# Tuning a helical minibinder against an iron-sulfur cluster biosynthesis protein

The starting design is a 70-residue minibinder that lays its second and third helices against an iron-sulfur cluster biosynthesis family protein from Lactobacillaceae.

Target sequence: MDIKITFDSEAAEILKNKKAANEAILLDLDDGVGMFSKVGQCSLDTSFRILLVEKDIDFKSDYSVEIDSNIDPIYIKASSDYIFTENITFRVRPNSQTLQMSSSAGLIDGTVNVEHIKKEEV

Starting binder: SDPYFELILKKAEKRLDYFKKKGVVSEHEVEVFIKFLIKFYENNEGNAEAVKTMANLMLEEIGEELKALQ

Structure prediction before any mutation:
């Protein structure tokens, strides 16, 4: 897999300001499975989140695929690997602190939130 | 309803069934694939051509995974 995820300068600043040095970046498609899922498997709503997870949490058991980026490596679940067919760009959604996720094929997700995962939950 | 979009979904489901029988995708992954395309259709103002493009790219990726196993 030779794709890259690129945050534009504004999106990169948001992540830089939110991310601690001891955190990894996960790009999570919340499809109802996985250690950080908030929705049930019967939900019709699938959405992307950027998760900032302390590196000493064992997230790689689920988020085992690494993708290059212009910030830090980004980890995804193997089950969502086929979605990452082309380079991905993140921009800031106008008038908000949320991100927009696109590829050359179109807008993938117009509302991508950045969330911290608390150590005590794992 | 959009019959062209529905046709794209039906064709994708047929190809995913083949991949499922080959063991490269699970039933859950098929469901996520279809939900993703529906959301992508909505995010792109009902542009079924964009959905067709995205679906073909995703199916091509799964096909490459199958080749790698053979």
């Amino acid at each position: 897999m030779d794709i890259k995820i690129t945050f534009d300068s504004e999106a990169a600043e948001i992540l830089k300001n939110k991310k601690a040095a001891n955190e990894a970046i996960l790009l999570d498609l919340d499809d109802g499975v996985g250690m950080f899922s908030k929705v049930g498997q019967c939900s019709l709503d699938t959405s992307f989140r950027i998760l900032l997870v302390e590196k000493d949490i064992d997230f790689k058991s689920d988020y085992s695929v690494e993708i290059d980026s212009n910030i830090d490596p980004i980890y995804i679940k193997a089950s969502s690997d086929y979605i990452f067919t082309e380079n991905i760009t993140f921009r800031v959604r106008p008038n908000s602190q949320t991100l927009q996720m696109s590829s050359s094929a179109g807008l993938i997700d117009g509302t991508v939130n950045v969330e911290h995962i608390k150590k005590e939950e794992v | 309803s959009d019959p062209y979009f529905e046709l794209i979904l039906k064709k994708a489901e047929k190809r995913l069934d083949y991949f499922k029988k080959k063991g490269v995708v699970s039933e859950h992954e098929v469901e996520v694939f279809i939900k993703f395309l529906i959301k992508f259709y909505e995010n792109n103002e009902g542009n079924a051509e964009a959905v067709k493009t995205m679906a073909n790219l995703m199916l091509e990726e799964i096909g490459e995974e199958l080749k790698a196993l053979q």

Binder helix 2 runs past the target's loops around Asp31 and Asp45, sets Phe36 against a hydrophobic patch, and reaches the target strand at Gly106 to Ile108. Helix 3 covers the target's Asp81 to Glu86, with Tyr82 of that stretch touching both helices.

All structures here are computed, and each change in binding is a model's estimate, not a measurement. Every step makes a replacement in the parent sequence, meaning the best design so far.

## 1. Lys35Ala

Lys35, on binder helix 2, hydrogen bonds to the backbone of target Ser43 and lies against Leu44 and Thr46 in the same loop. Trimming it to alanine gives a predicted gain, and the replacement is kept. Ala35 only grazes target Leu44, so the contacts don't explain the gain. Possibly the long lysine costs more to accommodate than it returns.

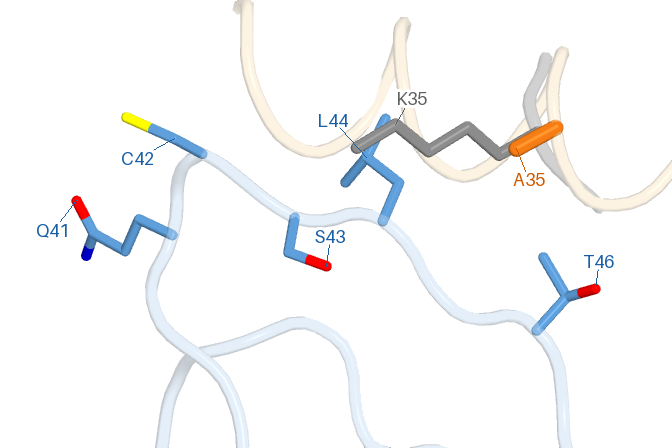
Lys35Ala beside target Gln41, Cys42, Ser43, Leu44 and Thr46, with the old side chain gray, the new one orange and target residues blue. Throughout, dashed lines are the polar contacts of just the one model drawn; some don't hold up in repeat predictions, and the text doesn't count them.

## 2. Phe36His

The binder's Phe36 sits against target Phe48, Ile83 and Ile108. With histidine there, computed binding drops sharply, and phenylalanine stays. The variant cannot be placed on the target with confidence. A smaller, more polar ring is probably a poor partner for these greasy side chains.

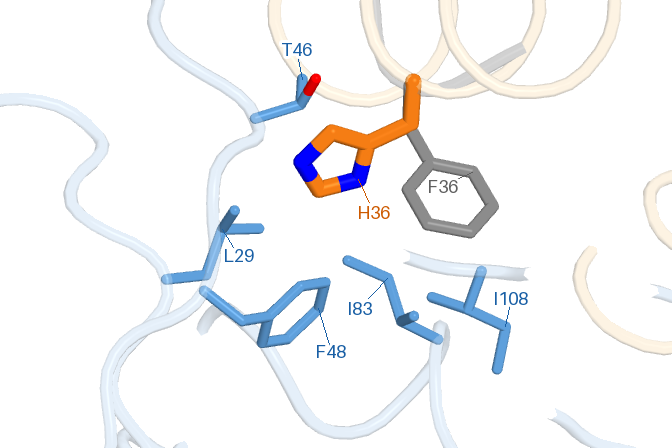
Phe36His overlaid on the parent's pose, near target Phe48, Ile83 and Ile108.

## 3. Glu29Gln

Glu29, early in binder helix 2, hydrogen bonds through its backbone to target Tyr82. Its neutral counterpart, glutamine, comes out ahead in the prediction and joins the parent sequence. Gln29 keeps that bond, rests against the tyrosine and adds a hydrogen bond to the backbone of target Ser79. An amide can donate to a backbone carbonyl where a carboxylate cannot, which may be the advantage.

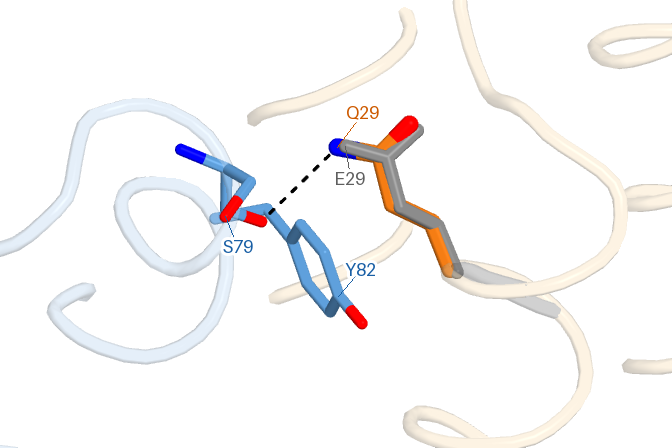
Glu29Gln with target Ser79 and Tyr82.

## 4. Asn43His

Farther along helix 2, binder Asn43 touches target Leu107 and hydrogen bonds to the backbone of target Ile108. Histidine is predicted to weaken binding greatly and is dropped. The ring contacts target Leu107 and Asp109 but makes no backbone bond, and binder Lys39 loses a hydrogen bond to target Ser47. Histidine seems unable to match asparagine's fit along the strand.

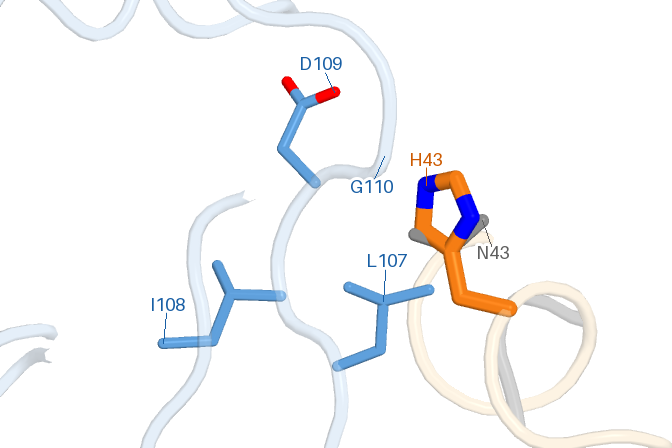
Asn43His alongside target Leu107 through Gly110.

## 5. Asn43Gln

This step keeps the amide of binder Asn43, next to target Leu107 and Ile108, but moves it one carbon farther out. The result is a large predicted loss, so asparagine remains. Gln43 does bond to the target backbone at Ile108 and Gly110, yet binder Asn44 loses contact with target Gly106. Taken with histidine, this suggests that asparagine's short reach matters as well as its hydrogen bonding.

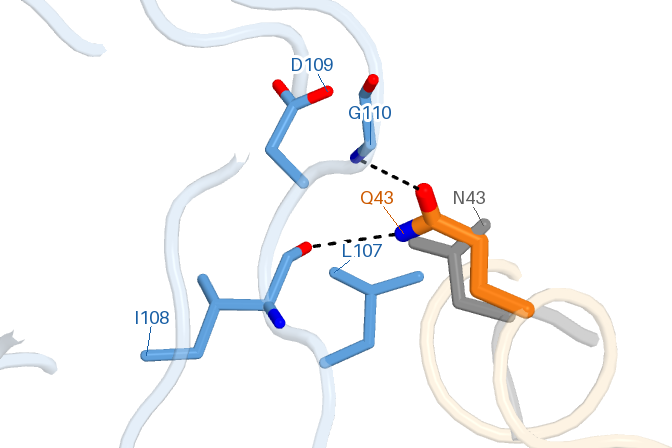
Asn43Gln alongside target Leu107 through Gly110.

## 6. Leu57Gln

On binder helix 3, Leu57 leans on the target loop residues Thr85 and Glu86. Glutamine comes out behind in the prediction and is not kept. It touches and hydrogen bonds to both residues, while the backbone of binder Phe33 loses a bond to target Tyr82. The new polar interactions may not repay the cost of stripping water from the amide.

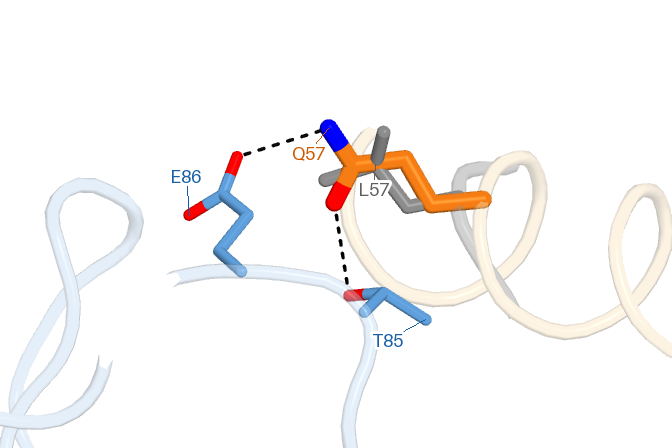
Leu57Gln with target Thr85 and Glu86.

## 7. Val32Tyr

Val32 is a compact residue on binder helix 2 that rests on target Asp31. Computed binding goes down steeply with tyrosine, so the parent sequence stands. Tyr32 reaches target Leu44 and bonds to the target backbone at Asp31, Gly32 and Ser43. However, binder His28 leaves target Val33, and binder Gln29 loses its bonds to target Ser79 and Tyr82. The bulky ring likely displaces this end of the helix.

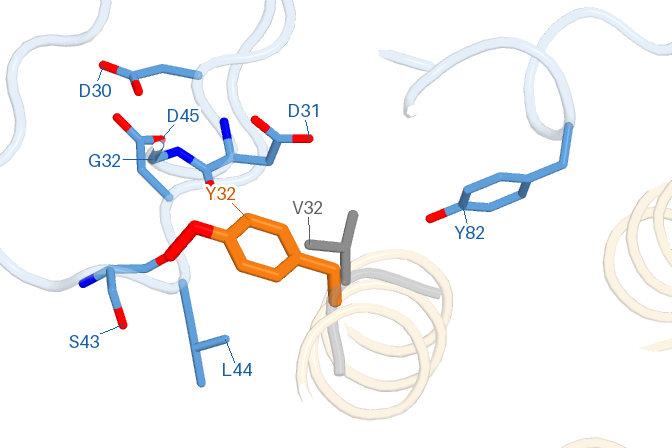
Val32Tyr among target Asp31, Gly32, Ser43, Leu44 and Tyr82.

## 8. Lys39His

In the parent sequence, Lys39 of helix 2 forms a salt bridge with target Asp45 and hydrogen bonds to the target's Ser47 and Thr46 backbone. Histidine brings a large predicted loss and is discarded. No reliable bound arrangement emerges. Being shorter and mostly uncharged, histidine presumably cannot serve this loop as lysine's flexible, positive side chain does.

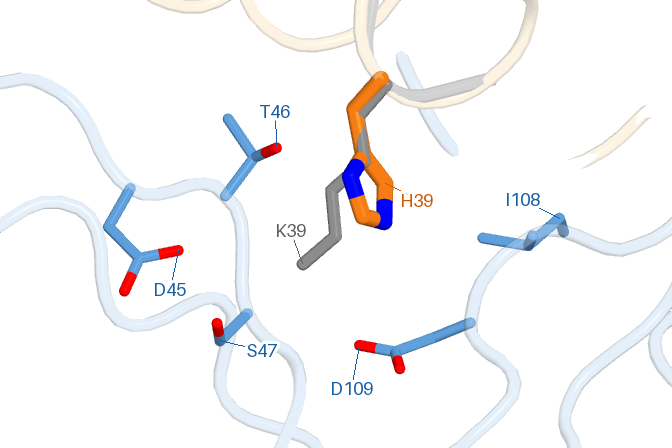
Lys39His overlaid on the parent's pose, near target Asp45, Thr46 and Ser47.

## 9. Phe36Trp

Here binder Phe36, which contacts target Phe48, Ile83 and Ile108, becomes a larger aromatic. The variant falls far behind in the prediction, and phenylalanine is retained. Its position on the target is too uncertain to read contacts from. The patch may be selective for shape as well as hydrophobicity, with too little room for an indole.

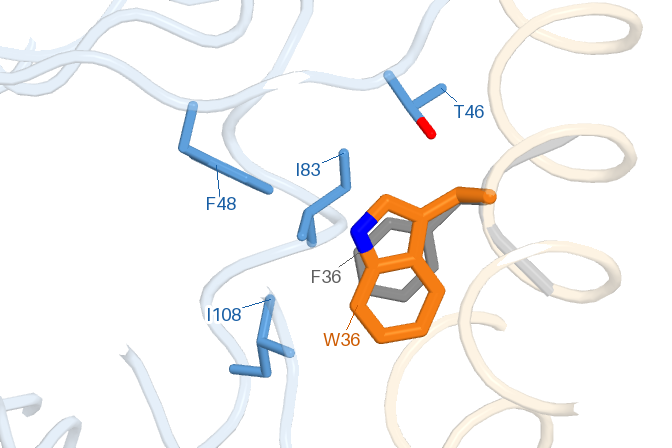
Phe36Trp overlaid on the parent's pose, near target Phe48, Ile83 and Ile108.

## 10. Phe40Met

Phe40, on binder helix 2, spreads across the target from Ala105 to Ile108. Methionine is predicted to weaken binding substantially and is not carried forward. Met40 reaches only target Ala105. Binder Met54 also picks up that alanine, but binder Phe33 and Lys39 lose their bonds to target Tyr82 and Ser47, respectively. A broad, flat ring probably covers this strand better than a flexible chain can.

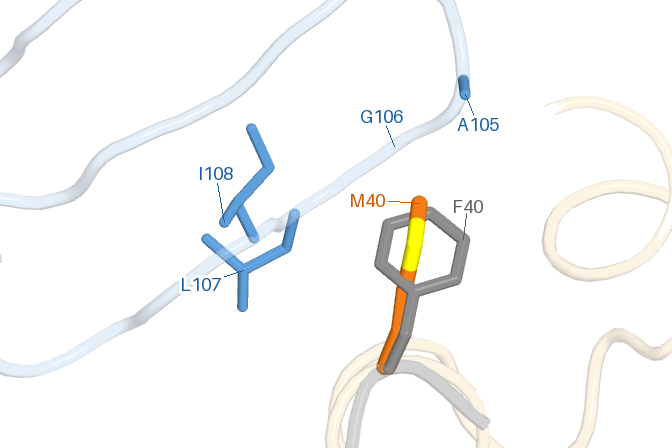
Phe40Met against target Ala105 through Ile108.

## 11. His28Trp

Near the start of helix 2, binder His28 hydrogen bonds to target Asp31 and touches target Val33. Tryptophan leaves computed binding about level, so histidine stays. Trp28 bonds to the backbone of target Asp31 and contacts target Val33 and Leu44, while binder Glu31 loses its contact with that leucine. These changes may simply cancel.

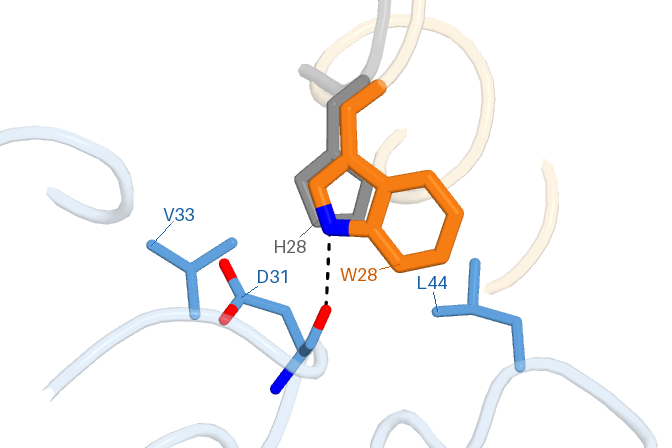
His28Trp with target Asp31, Val33 and Leu44.

## 12. Ile62Trp

Ile62, on binder helix 3, sits against target Tyr82. Computed binding goes down with tryptophan, and the replacement is set aside. Trp62 still touches the tyrosine, but binder Gln29 loses its bonds to target Ser79 and Tyr82, and binder His28 parts from target Val33. Extra bulk on helix 3 appears to unsettle helix 2.

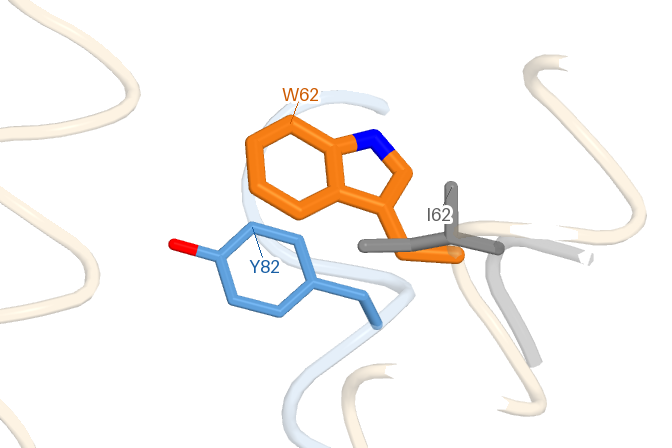
Ile62Trp next to target Tyr82.

## 13. Leu57Ile

Binder Leu57, lying on target Thr85 and Glu86, is exchanged for its isomer. The predicted loss is large, and leucine keeps its place. Ile57 touches the same residues, but binder Glu61 shifts from target Tyr82 to Thr85, and binder Lys39 loses its bond to target Ser47. Since glutamine also loses, leucine's particular shape may matter, though the contacts don't fully explain so large an effect.

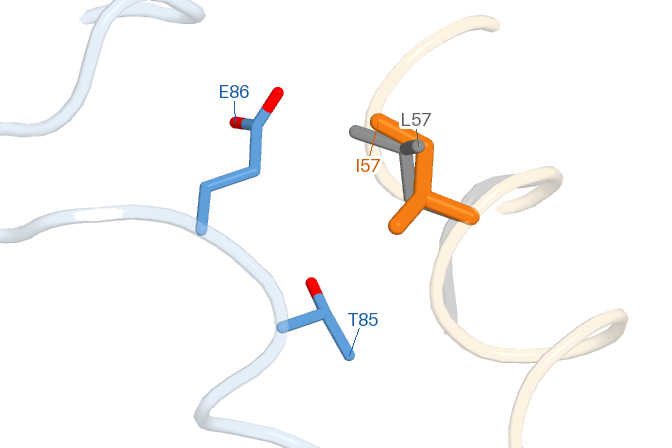
Leu57Ile with target Thr85 and Glu86.

## 14. Val32Lys

This replacement puts a positive charge where binder Val32 meets target Asp31. It comes out far behind in the prediction, so valine remains. Lys32 bonds to the target backbone at Asp30, Ser43 and Asp45 without forming a salt bridge. Binder His28 moves from target Val33 to Gln41 and Cys42, and binder Gln29 loses its hydrogen bonds. As with tyrosine, a longer side chain seems to gain contacts at its neighbors' expense.

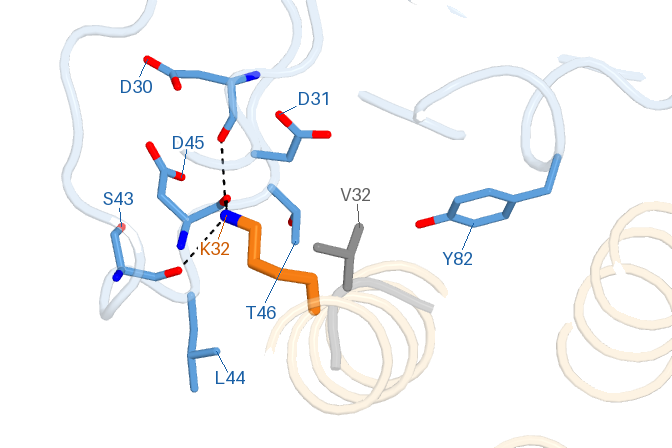
Val32Lys among target Asp30, Asp31, Ser43, Leu44 and Asp45.

## 15. Gln29His

Binder Gln29 bonds to the backbone of target Ser79 and lies against target Tyr82, which also bonds to its backbone. Histidine is predicted to weaken binding, and glutamine is retained. His29 hardly reaches either residue, and binder Phe33 loses its backbone bond to the tyrosine. The rigid ring probably cannot place a donor where glutamine does.

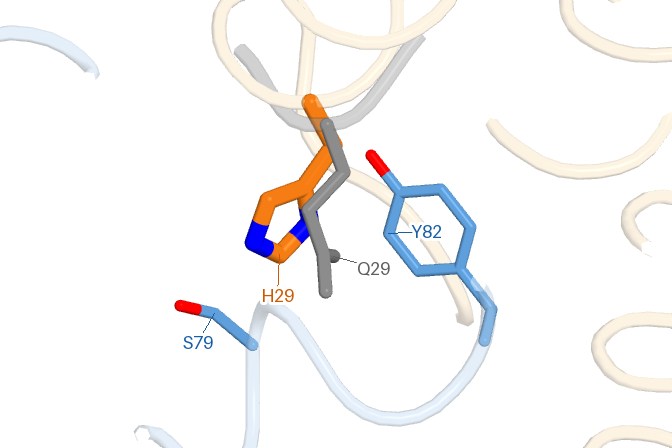
Gln29His with target Ser79 and Tyr82.

## 16. Glu61His

Glu61, on binder helix 3, touches target Tyr82 and sits near the similarly charged target Asp81. With histidine, computed binding goes up, and this variant becomes the parent sequence. His61 hydrogen bonds to target Asp81 and nestles against it and target Tyr82 and Thr85. Relief of charge repulsion is a likely reason, perhaps helped by the new contacts.

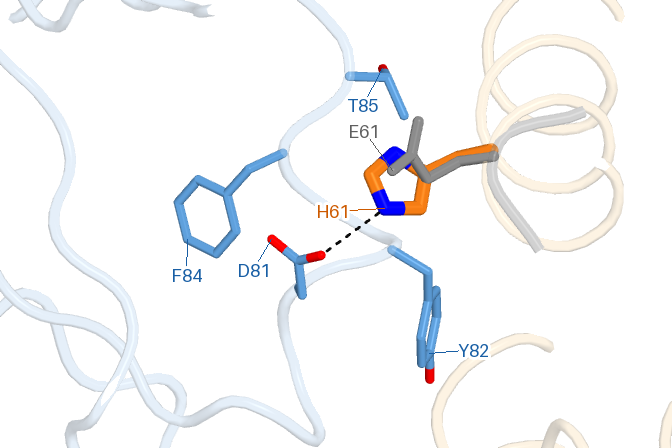
Glu61His with target Asp81, Tyr82, Phe84 and Thr85.

## 17. Phe36Asp

Aspartate now takes the place of binder Phe36, opposite target Phe48, Ile83 and Ile108. A large predicted loss follows, leaving the parent sequence unchanged. The prediction offers no trustworthy placement for this variant. Removing the ring and putting a charge against a nonpolar surface are both likely to be costly.

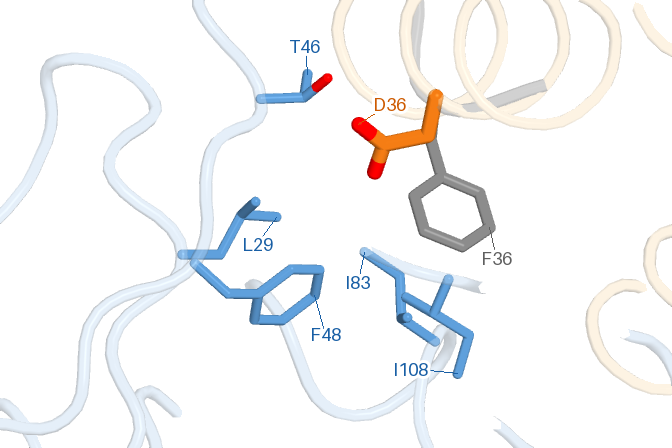
Phe36Asp overlaid on the parent's pose, near target Phe48, Ile83 and Ile108.

## 18. His61Asn

Binder His61 bonds to target Asp81 and contacts target Tyr82 and Thr85. Asparagine comes out roughly even in the prediction, so histidine is kept. Asn61 still touches the tyrosine and bonds to the target backbone at Tyr82 and Phe84, while binder Glu65 is no longer close to target Asp81. Similar results from different contacts suggest that shedding glutamate's charge is what counts most here.

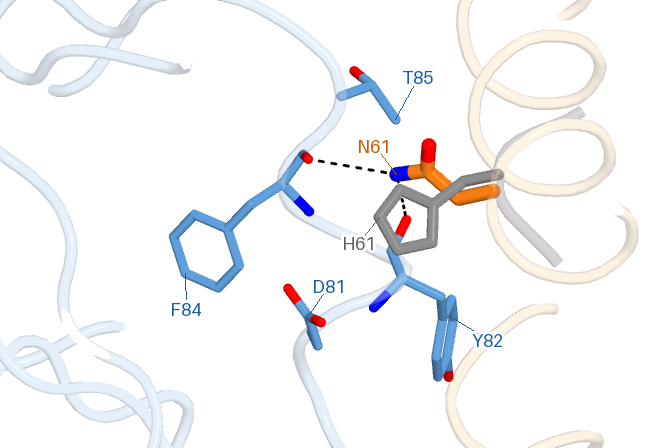
His61Asn with target Asp81, Tyr82, Phe84 and Thr85.

## 19. Ile62Leu

Binder Ile62, in contact with target Tyr82, changes its branching but not its size. Computed binding is essentially unchanged, and isoleucine stays. Leu62 meets the same tyrosine. This position apparently accepts either medium aliphatic shape more readily than tryptophan's bulk.

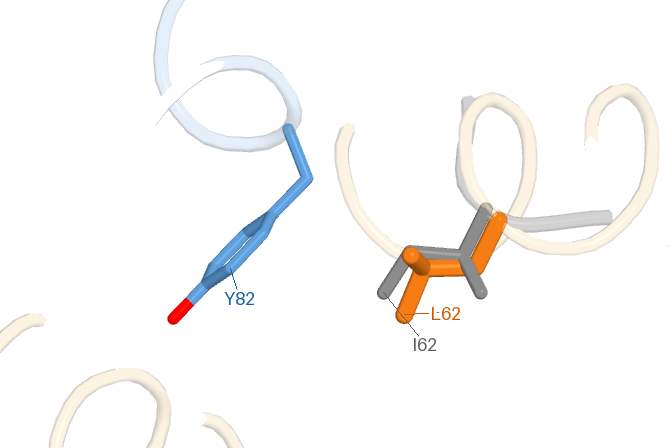
Ile62Leu next to target Tyr82.

## The resulting design and what the target wants

The best design carries Glu29Gln + Lys35Ala + Glu61His. It comes out far ahead of the starting design in the prediction, with a confidently modelled interface.

Final binder: SDPYFELILKKAEKRLDYFKKKGVVSEHQVEVFIAFLIKFYENNEGNAEAVKTMANLMLEHIGEELKALQ

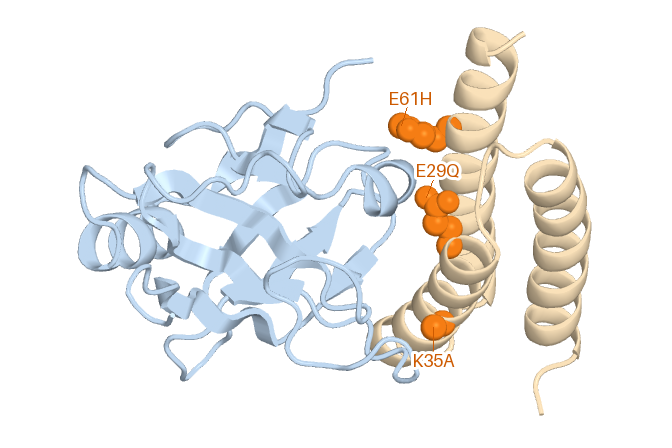
The whole final complex, with the target pale blue, the binder pale orange and the side chains that differ from the start as orange spheres.

The predictions favor a binder anchored by helix 2. They want phenylalanine at position 36 against target Phe48, Ile83 and Ile108, and another at 40 across target Ala105 to Ile108. Around these, they prefer lysine at 39 for target Asp45, a short amide at 43 for the target's Ile108 backbone, and compact valine at 32. On helix 3, leucine is favored at 57 over both isoleucine and glutamine.

Near the target's Ser79 to Tyr82, the predictions favor neutral polar side chains over glutamate: glutamine at binder position 29, and histidine or asparagine at 61. Binder position 35 does better with alanine than lysine, 28 accepts histidine or tryptophan, and 62 takes isoleucine or leucine.

The things to avoid, by these predictions, are a negative charge at binder position 61, added bulk at 32 or 62, and even conservative-looking replacements at 36, 39, 40, 43 and 57. Extra hydrogen bonds alone are a poor guide, since several variants gain them locally, lose contacts elsewhere and fall in computed binding.